The target is the ribonuclease VapC from Chloroflexota: MTYLVDSDWVADYLKGRPGAVTLLDRLFPDGIAISIVTFAEVCEGIYYGRDPKRNEQIFRRFLEGVIVVGISRPIARRFALIRGNLRAKGQLIPQPDLFIAATALHHRFTLLTRNAKDFERIHDLKLYQSELPAG

The starting binder is a nanobody, numbered sequentially along its chain: QVQLVESGGGLVQPGGSLRLSCAASGFTFKFYQFNWYRQVPGQGLEWVTSIIGKTRTYYADSVKGRFTVSRDNPKSTVSLQMNSLKPEDTGVYYCMALDLVVLLQRHWGQGTQVTVSS

Backbone model:
């Protein structure tokens, strides 16, 4: 099973937060992806945060074990369908999150996020529950 | 076609050592993560260890300190050094390659038997 990890979890991992390190290290054997949107959000935090050279080196090491997934035409079409549906219900969420959701749906990835409430509005999206057996 | 061939299994006494090898062909070796799994009698498939790049290694708690995974990119091989073997380490050991460039495609070897018995 492949996990799509959002920027909050990646940022916590790069900071060495024990919960994030423990969880993501457990998931690496199964395969980890990040969206190009998550890549951009993490880069912004590094470039405009404290100690960007050190944090860029840490991120480069993290990236050795992940796939960065771009936004294809099928992903963009799914984004449009989700966004239109949520707009009609008055339930819009931020566009970066919608691209992440569309990426997870297209590739059938399980999304790891701290903001499950917003993503629960998106049908068929698999969300990581805190404790799944490794198998 | 990607091929993985495990070797080095055998019969060994408790406390003994074995070195497993996984020979890979048909792809650009350096772009892959490698994993060892084992099929233990009476249990399902169990993850043992992973190696990402040259220095990033992960181990199941049951093998930490006893097993060491390494890779030799020029020779396209992954090795698993197993020390202080216990009867519960008995099983069929599988090498699995995970493609980190093309959407995490998985390739499995045929396995090698390890038996730890008096």
């Amino acid at each position: 099973m492949t996990y799509l990890v959002d920027s909050d979890w990646v940022a916590d991992y790069l900071k060495g937060r024990p919960g994030a390190v423990t969880l993501l290290d457990r998931l690496f054997p199964d395969g980890i992806a990040i969206s190009i949107v998550t890549f951009a959000e993490v880069c912004e935090g590094i470039y405009y945060g404290r100690d960007p050279k050190r944090n860029e080196q840490i991120f480069r090491r993290f990236l050795e074990g992940v796939i960065v997934v771009g936004i294809s035409r099928p992903i963009a079409r799914r984004f449009a369908l989700i966004r239109g549906n949520l707009r009609a219900k008055g339930q819009l969420i931020p566009q970066p999150d919608l691209f992440i959701a569309a990426t997870a749906l297209h590739h059938r990835f399980t999304l790891l996020t701290r903001n499950a409430k917003d993503f629960e509005r998106i049908h068929d999206l698999k969300l990581y529950q805190s404790e799944l057996p490794a198998g | 076609q990607v091929q993985l061939v495990e070797s080095g299994g055998g019969l060994v006494q408790p406390g003994g050592s074995l070195r497993l090898s996984c020979a890979a062909s048909g792809f650009t070796f350096k772009f892959y993560q490698f994993n060892w799994y084992r099929q233990v009698p009476g249990q399902g498939l169990e993850w043992v260890t992973s190696i990402i790049g040259k220095t990033r290694t992960y181990y199941a708690d049951s093998v930490k300190g006893r097993f060491t995974v390494s890779r030799d990119n020029p020779k396209s091989t992954v090795s698993l050094q197993m020390n202080s073997l216990k009867p519960e380490d008995t099983g069929v050991y599988y090498c699995m390659a995970l493609d980190l460039v093309v959407l995490l495609q998985r390739h499995w070897g045929q396995g090698t038997q390890v038996t730890v018995s008096s």

All structures and binding outcomes here are computed, not measured in a laboratory.

Is the nanobody's Gln33Asn variant expected to bind the target less well than the starting design?

Prediction: No, it binds better, and becomes the baseline for the next trial. In the binder's CDR1 loop, Gln33 hydrogen-bonds to the backbone of target Phe28, whereas Asn33 bonds to that of target Gly65. The shorter amide probably fits this spot more comfortably.

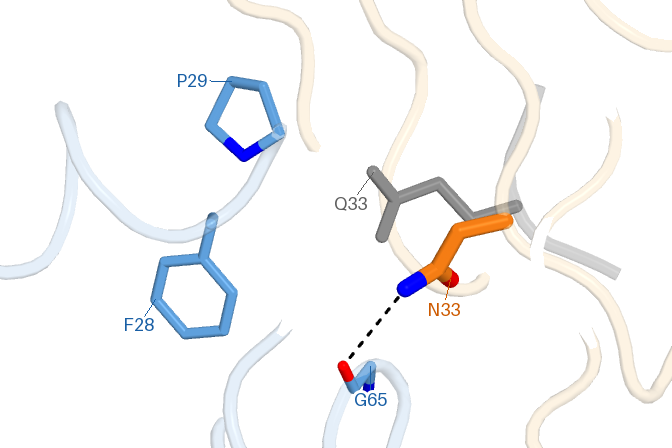
Gln33Asn beside target Phe28, Pro29 and Gly65, with the old side chain gray, the new one orange and target residues blue. Here and below, any dashes link polar atoms that lie close in one sampled model; the description keeps to bonds found in a majority of the models.

What would you expect Arg56Tyr/Leu104Ser/Arg106Trp to do to binding, if anything?

Prediction: Probably weaken it greatly. In the baseline, CDR2's Arg56 and CDR3's Arg106 hydrogen-bond to the target backbone at Phe62 and Asp30 respectively, while binder Leu104 rests against target Thr2, Gly31 and Ile67. The variant cannot be placed reliably, and no single substitution can be blamed.

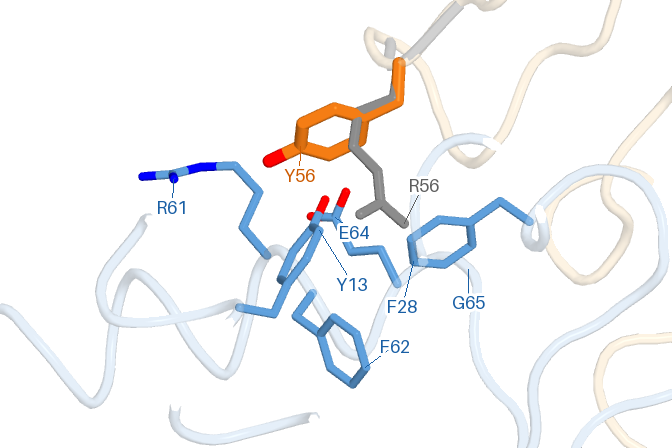
Arg56Tyr, overlaid on the earlier pose, near target Phe28, Arg61 and Phe62.

Is predicted binding diminished in the Asn35Gln/Lys54Asn variant?

Prediction: Yes, diminished. Binder Asn35 (CDR1) and Lys54 (CDR2) only graze target Pro29 and Glu64 respectively, and the variant's placement is uncertain. Such light contacts do not explain the loss.

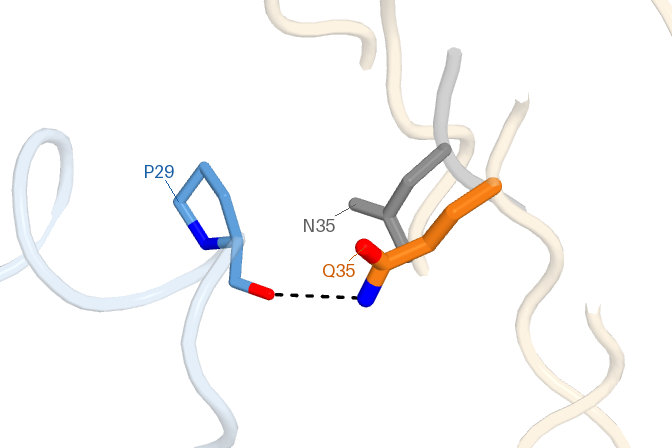
Asn35Gln beside target Pro29.

Assume Lys54Pro/Tyr58Leu/Val101Thr is introduced. Is binding predicted to drop?

Prediction: No, it rises sharply, and all three substitutions join the baseline. In CDR2, Pro54 settles against target Glu64, which lysine only brushed, and Leu58 keeps tyrosine's packing against target Asp25 and Phe28 without its hydrogen bond. In CDR3, Thr101 makes no lasting contact, but neighbouring Leu100 gains one with target Ile67. Proline may help by stiffening its loop, though this trial cannot apportion credit.

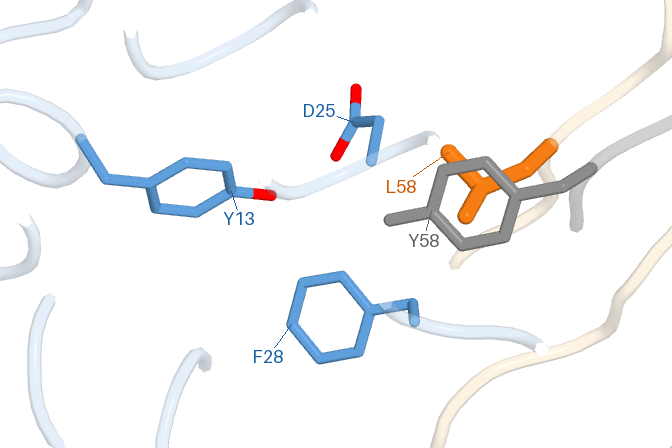
Tyr58Leu beside target Tyr13, Asp25 and Phe28.

Is the Ser50Met/Ile52Asn/Thr55Gln variant expected to bind less well than the baseline?

Prediction: Yes, far less well. Of these CDR2 residues, Ile52 lies against target Phe28 and Gly65, while the other two hardly reach the target. A polar amide may suit that aromatic surface poorly, but there is no dependable model of the variant complex to show it.

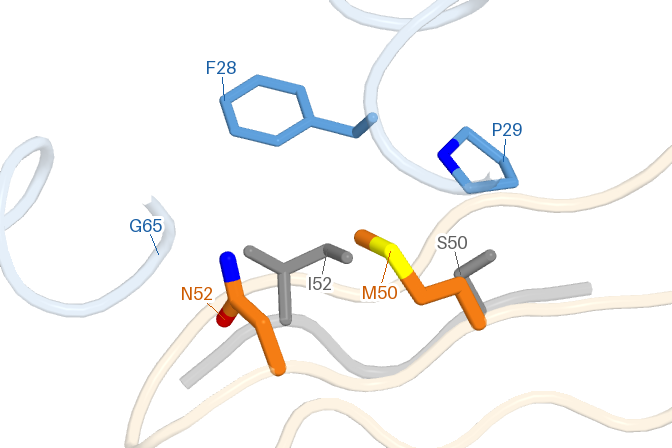
Ile52Asn and Ser50Met near target Phe28, Pro29 and Gly65.

How would you expect Ser50Pro/Leu103Phe/Leu104Arg to affect binding?

Prediction: Probably weaken it severely. Both CDR3 leucines touch target Ile67 in the baseline, whereas CDR2's Ser50 only skims target Pro29. The variant has no trustworthy placement. A charge at a greasy contact could be responsible, as could a bulkier ring or proline's constraint on the backbone.

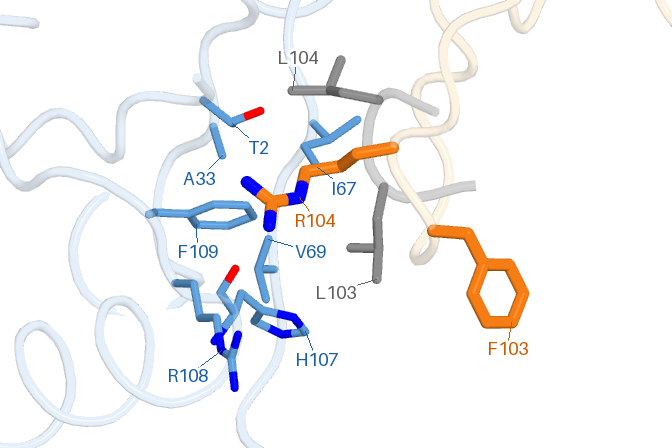
Leu104Arg and Leu103Phe, overlaid on the earlier pose, near target Ile67, His107 and Phe109.

Is modelled binding diminished in the Leu98Ser/Leu103Gly/Leu104Tyr variant?

Prediction: Yes, greatly diminished. Within CDR3, Gly103 gives up leucine's contacts with target Ile67 and His107, and position 98 remains marginal. Binder Tyr104 keeps target Ile67 but trades Gly31 and Ile32 for His107 and Phe109. Lost packing and a floppier loop are plausible causes.

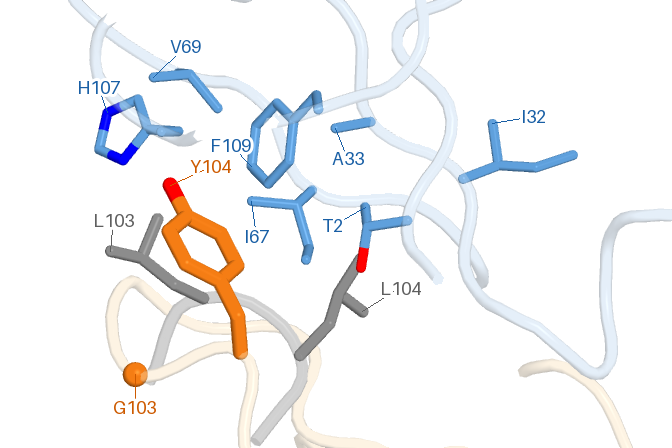
Leu104Tyr and Leu103Gly near target Ile32, Ile67, His107 and Phe109.

Suppose Asn33Gln/Leu58His/Val102Ile is introduced. Is binding predicted to fall?

Prediction: Yes, steeply. The substitutions alter binder Asn33, which bonds to target Gly65, and binder Leu58, which leans on target Asp25 and Phe28. CDR3's Val102 has no stable contact to lose. That makes the first two likelier culprits, although the variant's position on the target is unresolved.

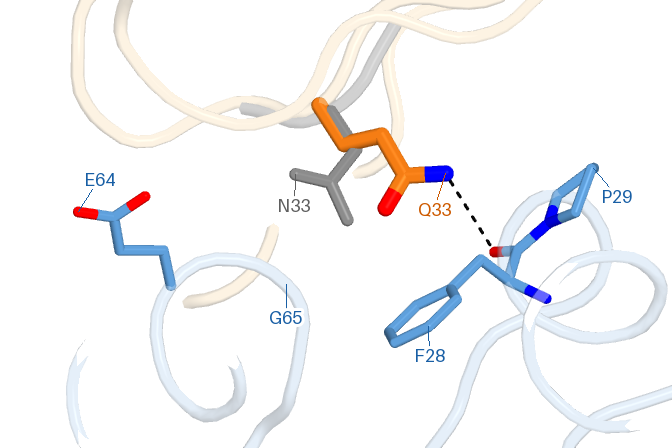
Asn33Gln near target Phe28, Pro29, Glu64 and Gly65.

Is the Asn33Ser/Leu103Val variant expected to bind less well than the baseline?

Prediction: Yes, much less well. Binder Ser33 loses the hydrogen bond to target Gly65, and binder Val103 loses hold of target Ile67 and His107. Both side chains seem too short, and a new bond from binder Arg56 to the backbone of target Arg61 does not compensate.

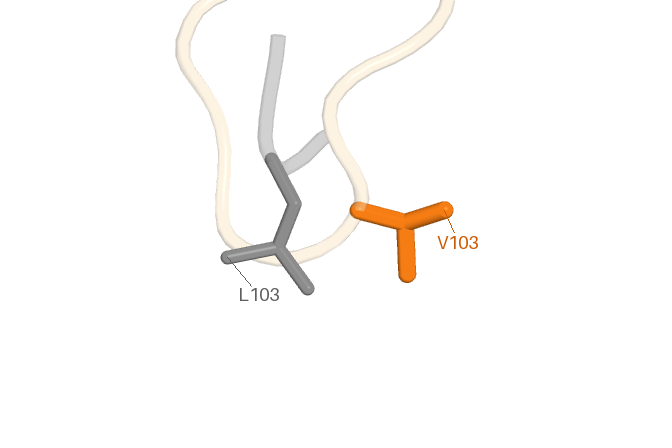
Leu103Val, with the old binder overlaid on the new pose and no target residue near enough to draw.

What effect on binding, if any, would you expect from Leu100Thr?

Prediction: Probably a weakening. CDR3's Leu100 sits against target Gly65 and Ile67, but threonine merely skims that stretch. Binder Leu103 also loses target Ile67, though binder Arg56 gains a hydrogen bond to target Tyr13. Position 100 appears to need a longer side chain.

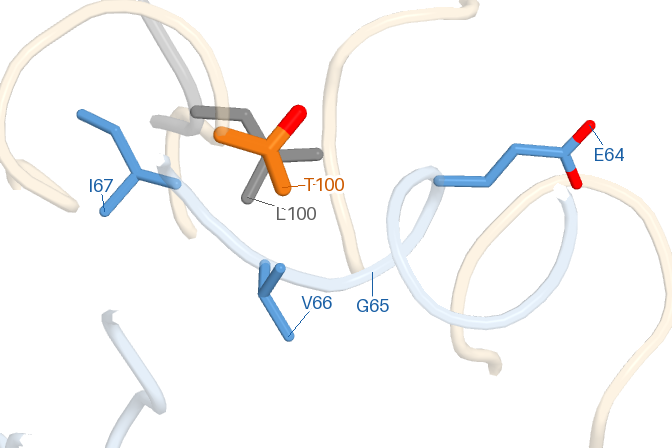
Leu100Thr beside target Glu64, Gly65, Val66 and Ile67.

Is computed binding diminished in the Ile52Val/Arg106Thr variant?

Prediction: Yes, heavily. Valine trims the CDR2 side chain that meets target Phe28 and Gly65, and threonine probably cannot reach the backbone of target Asp30 as CDR3's arginine does. With no reliable structure for the variant, either could matter.

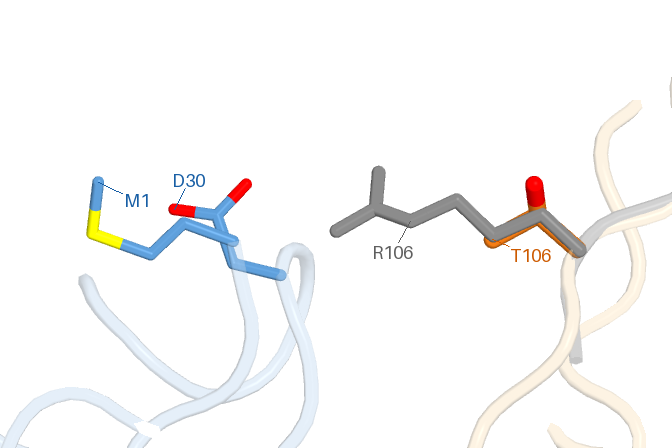
Arg106Thr, overlaid on the earlier pose, near target Met1 and Asp30.

Assume Ile52Phe/Leu58Ile is introduced. Is binding predicted to drop?

Prediction: Yes, a long way. Both CDR2 positions press against target Phe28 in the baseline, and the variant cannot be positioned with confidence. Since both replacements remain hydrophobic, shape seems to matter around this ring.

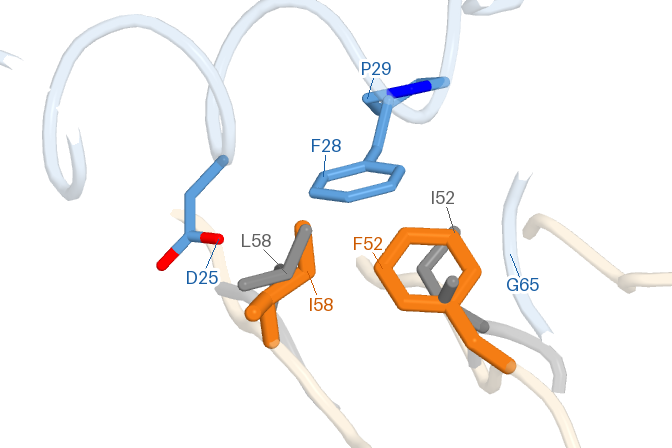
Leu58Ile and Ile52Phe near target Asp25, Phe28 and Gly65.

Is the Ser50Ile/Val102Glu variant expected to bind less well than the baseline?

Prediction: No, it binds better, and both substitutions are carried forward. CDR2's Ile50 packs against target Phe28, where serine only brushed Pro29, and CDR3's Glu102 comes lightly alongside target Ile67, Val69 and Gly70. Binder Arg56 gains a hydrogen bond to target Tyr13 and a salt bridge with Asp25, while binder Leu103 loses target Ile67. Covering the aromatic ring may help, but neither substitution is tested alone.

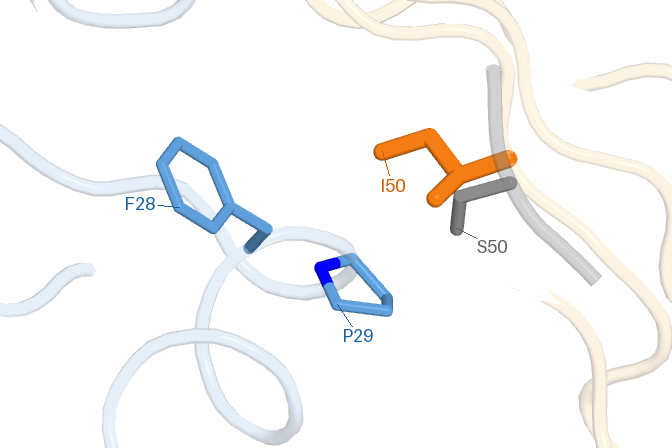
Ser50Ile beside target Phe28 and Pro29.

What would you expect Asn35Ile to do to the strength of binding?

Prediction: Probably reduce it greatly. Both side chains at this CDR1 position rest on target Pro29, and binder Leu103 even regains target Ile67, so the contacts leave the result unexplained.

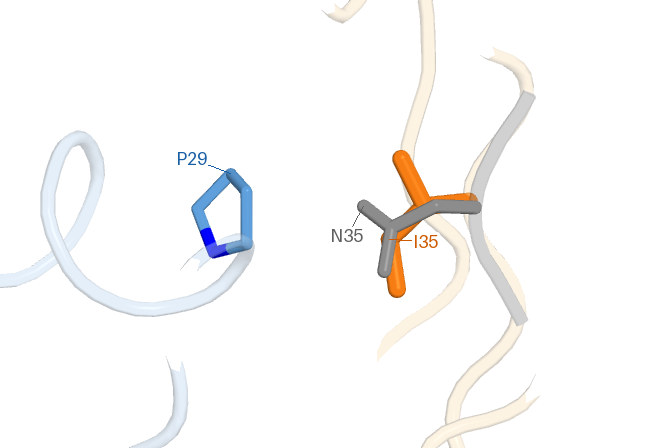
Asn35Ile beside target Pro29.

Is predicted binding diminished in the Arg56His variant?

Prediction: Yes, sharply. CDR2's Arg56 hydrogen-bonds to target Tyr13 and forms a salt bridge with Asp25, whereas histidine scarcely reaches either. Its shorter length and usual lack of charge likely account for the loss.

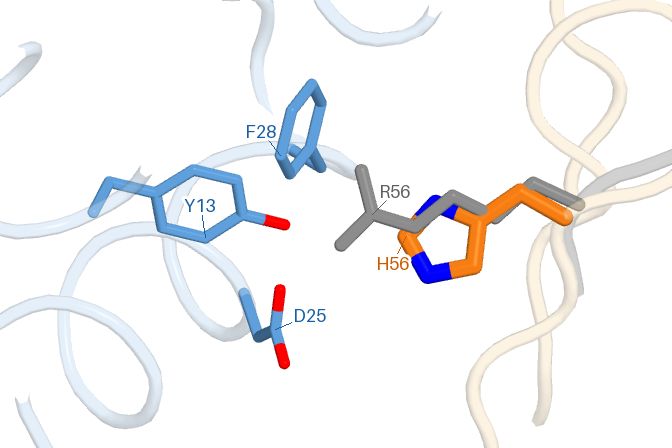
Arg56His beside target Tyr13, Asp25 and Phe28.

Suppose Arg56Trp/Thr101Ile is introduced. Is binding predicted to fall?

Prediction: Yes, by a wide margin. The variant's placement is doubtful, but tryptophan cannot reproduce arginine's salt bridge with target Asp25. Binder Thr101 only grazes target Ile67, so position 56 is the likelier cause, in keeping with the histidine trial.

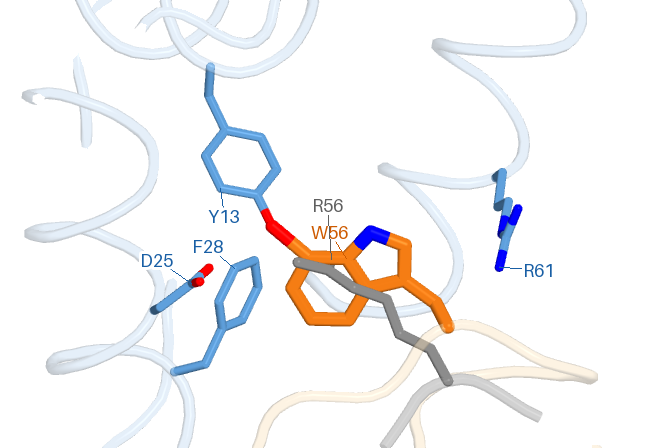
Arg56Trp near target Tyr13, Asp25, Phe28 and Arg61.

Is the Leu100Lys variant expected to bind less well than the baseline?

Prediction: No, about as well, and the baseline keeps leucine. Binder Leu100 lies against target Gly65 and Val66. Lysine instead meets target Ile67 and hydrogen-bonds to the backbone of Glu64. Its long hydrocarbon stem may supply the reach that threonine lacks.

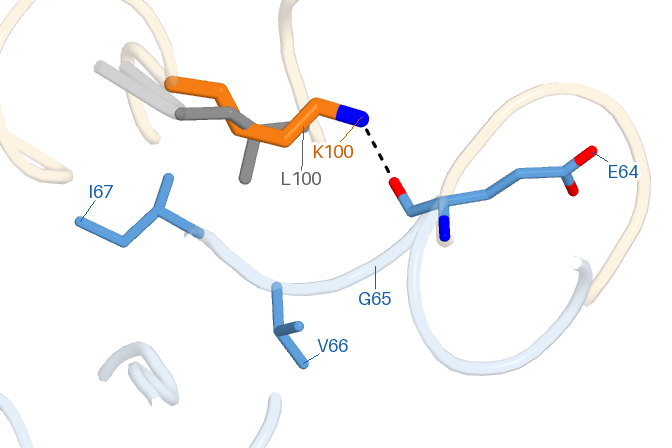
Leu100Lys beside target Glu64, Gly65, Val66 and Ile67.

How would you expect Ile50Ser/Ile52Phe/Thr55Ser to change binding, if at all?

Prediction: Probably weaken it greatly. In CDR2, Ser50 gives up the packing against target Phe28, although Phe52 retains isoleucine's partners and position 55 stays peripheral. Binder Asn35 and Leu100 also lose their packing with target Pro29 and Val66 respectively. A looser fit around the target's aromatic ring is a reasonable inference.

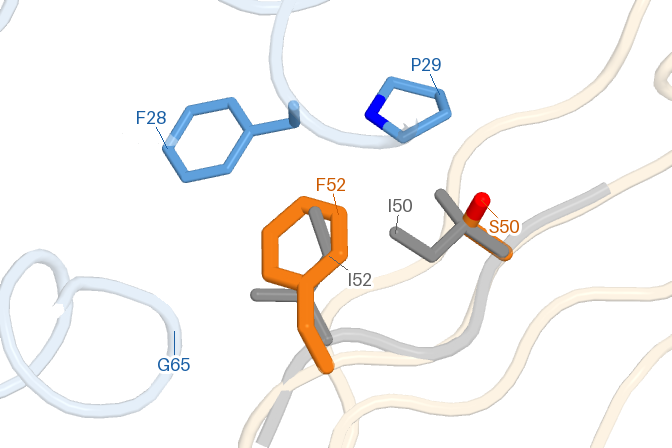
Ile52Phe and Ile50Ser near target Phe28, Pro29 and Gly65.

The best design overall carries Gln33Asn/Ser50Ile/Lys54Pro/Tyr58Leu/Val101Thr/Val102Glu. It has a confidently modelled interface and is predicted to bind far better than the starting nanobody.

Its sequence is: QVQLVESGGGLVQPGGSLRLSCAASGFTFKFYNFNWYRQVPGQGLEWVTIIIGPTRTLYADSVKGRFTVSRDNPKSTVSLQMNSLKPEDTGVYYCMALDLTELLQRHWGQGTQVTVSS

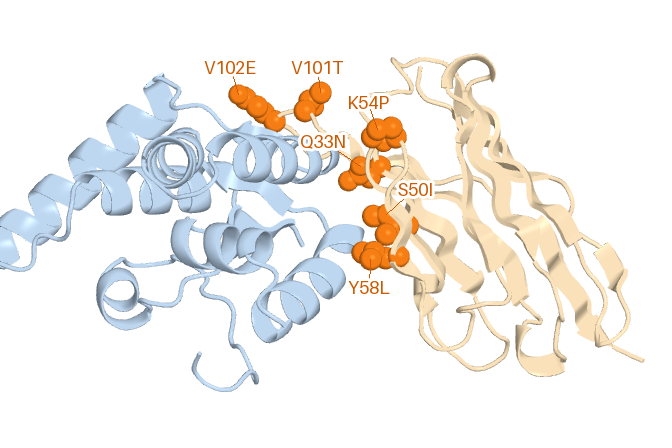
The final complex, with the target pale blue, the binder pale orange and side chains that differ from the start as orange spheres.

What does this target want from a binder?

The predictions favor closely fitted hydrophobic side chains around target Phe28 and Pro29, supplied by binder Ile50, Ile52 and framework Trp47. Nearby, binder Leu58 meets target Asp25, and binder Pro54 meets target Glu64. Along target Gly65 to Ile67, they favor CDR3 side chains with reach: leucine or lysine at 100, and leucine at 104. Among the binder's polar residues, they favor Asn33 for the backbone of target Gly65, Asn35 beside target Pro29, Arg56 for target Tyr13 and Asp25, and Arg106 for target Asp30.

Single substitutions argue against isoleucine at binder position 35, histidine at 56 and threonine at 100. Combined trials suggest, less certainly, avoiding replacements for Ile52, Leu104 or Arg106, large aromatics at 56, and side chains shorter than Asn33 or Leu103.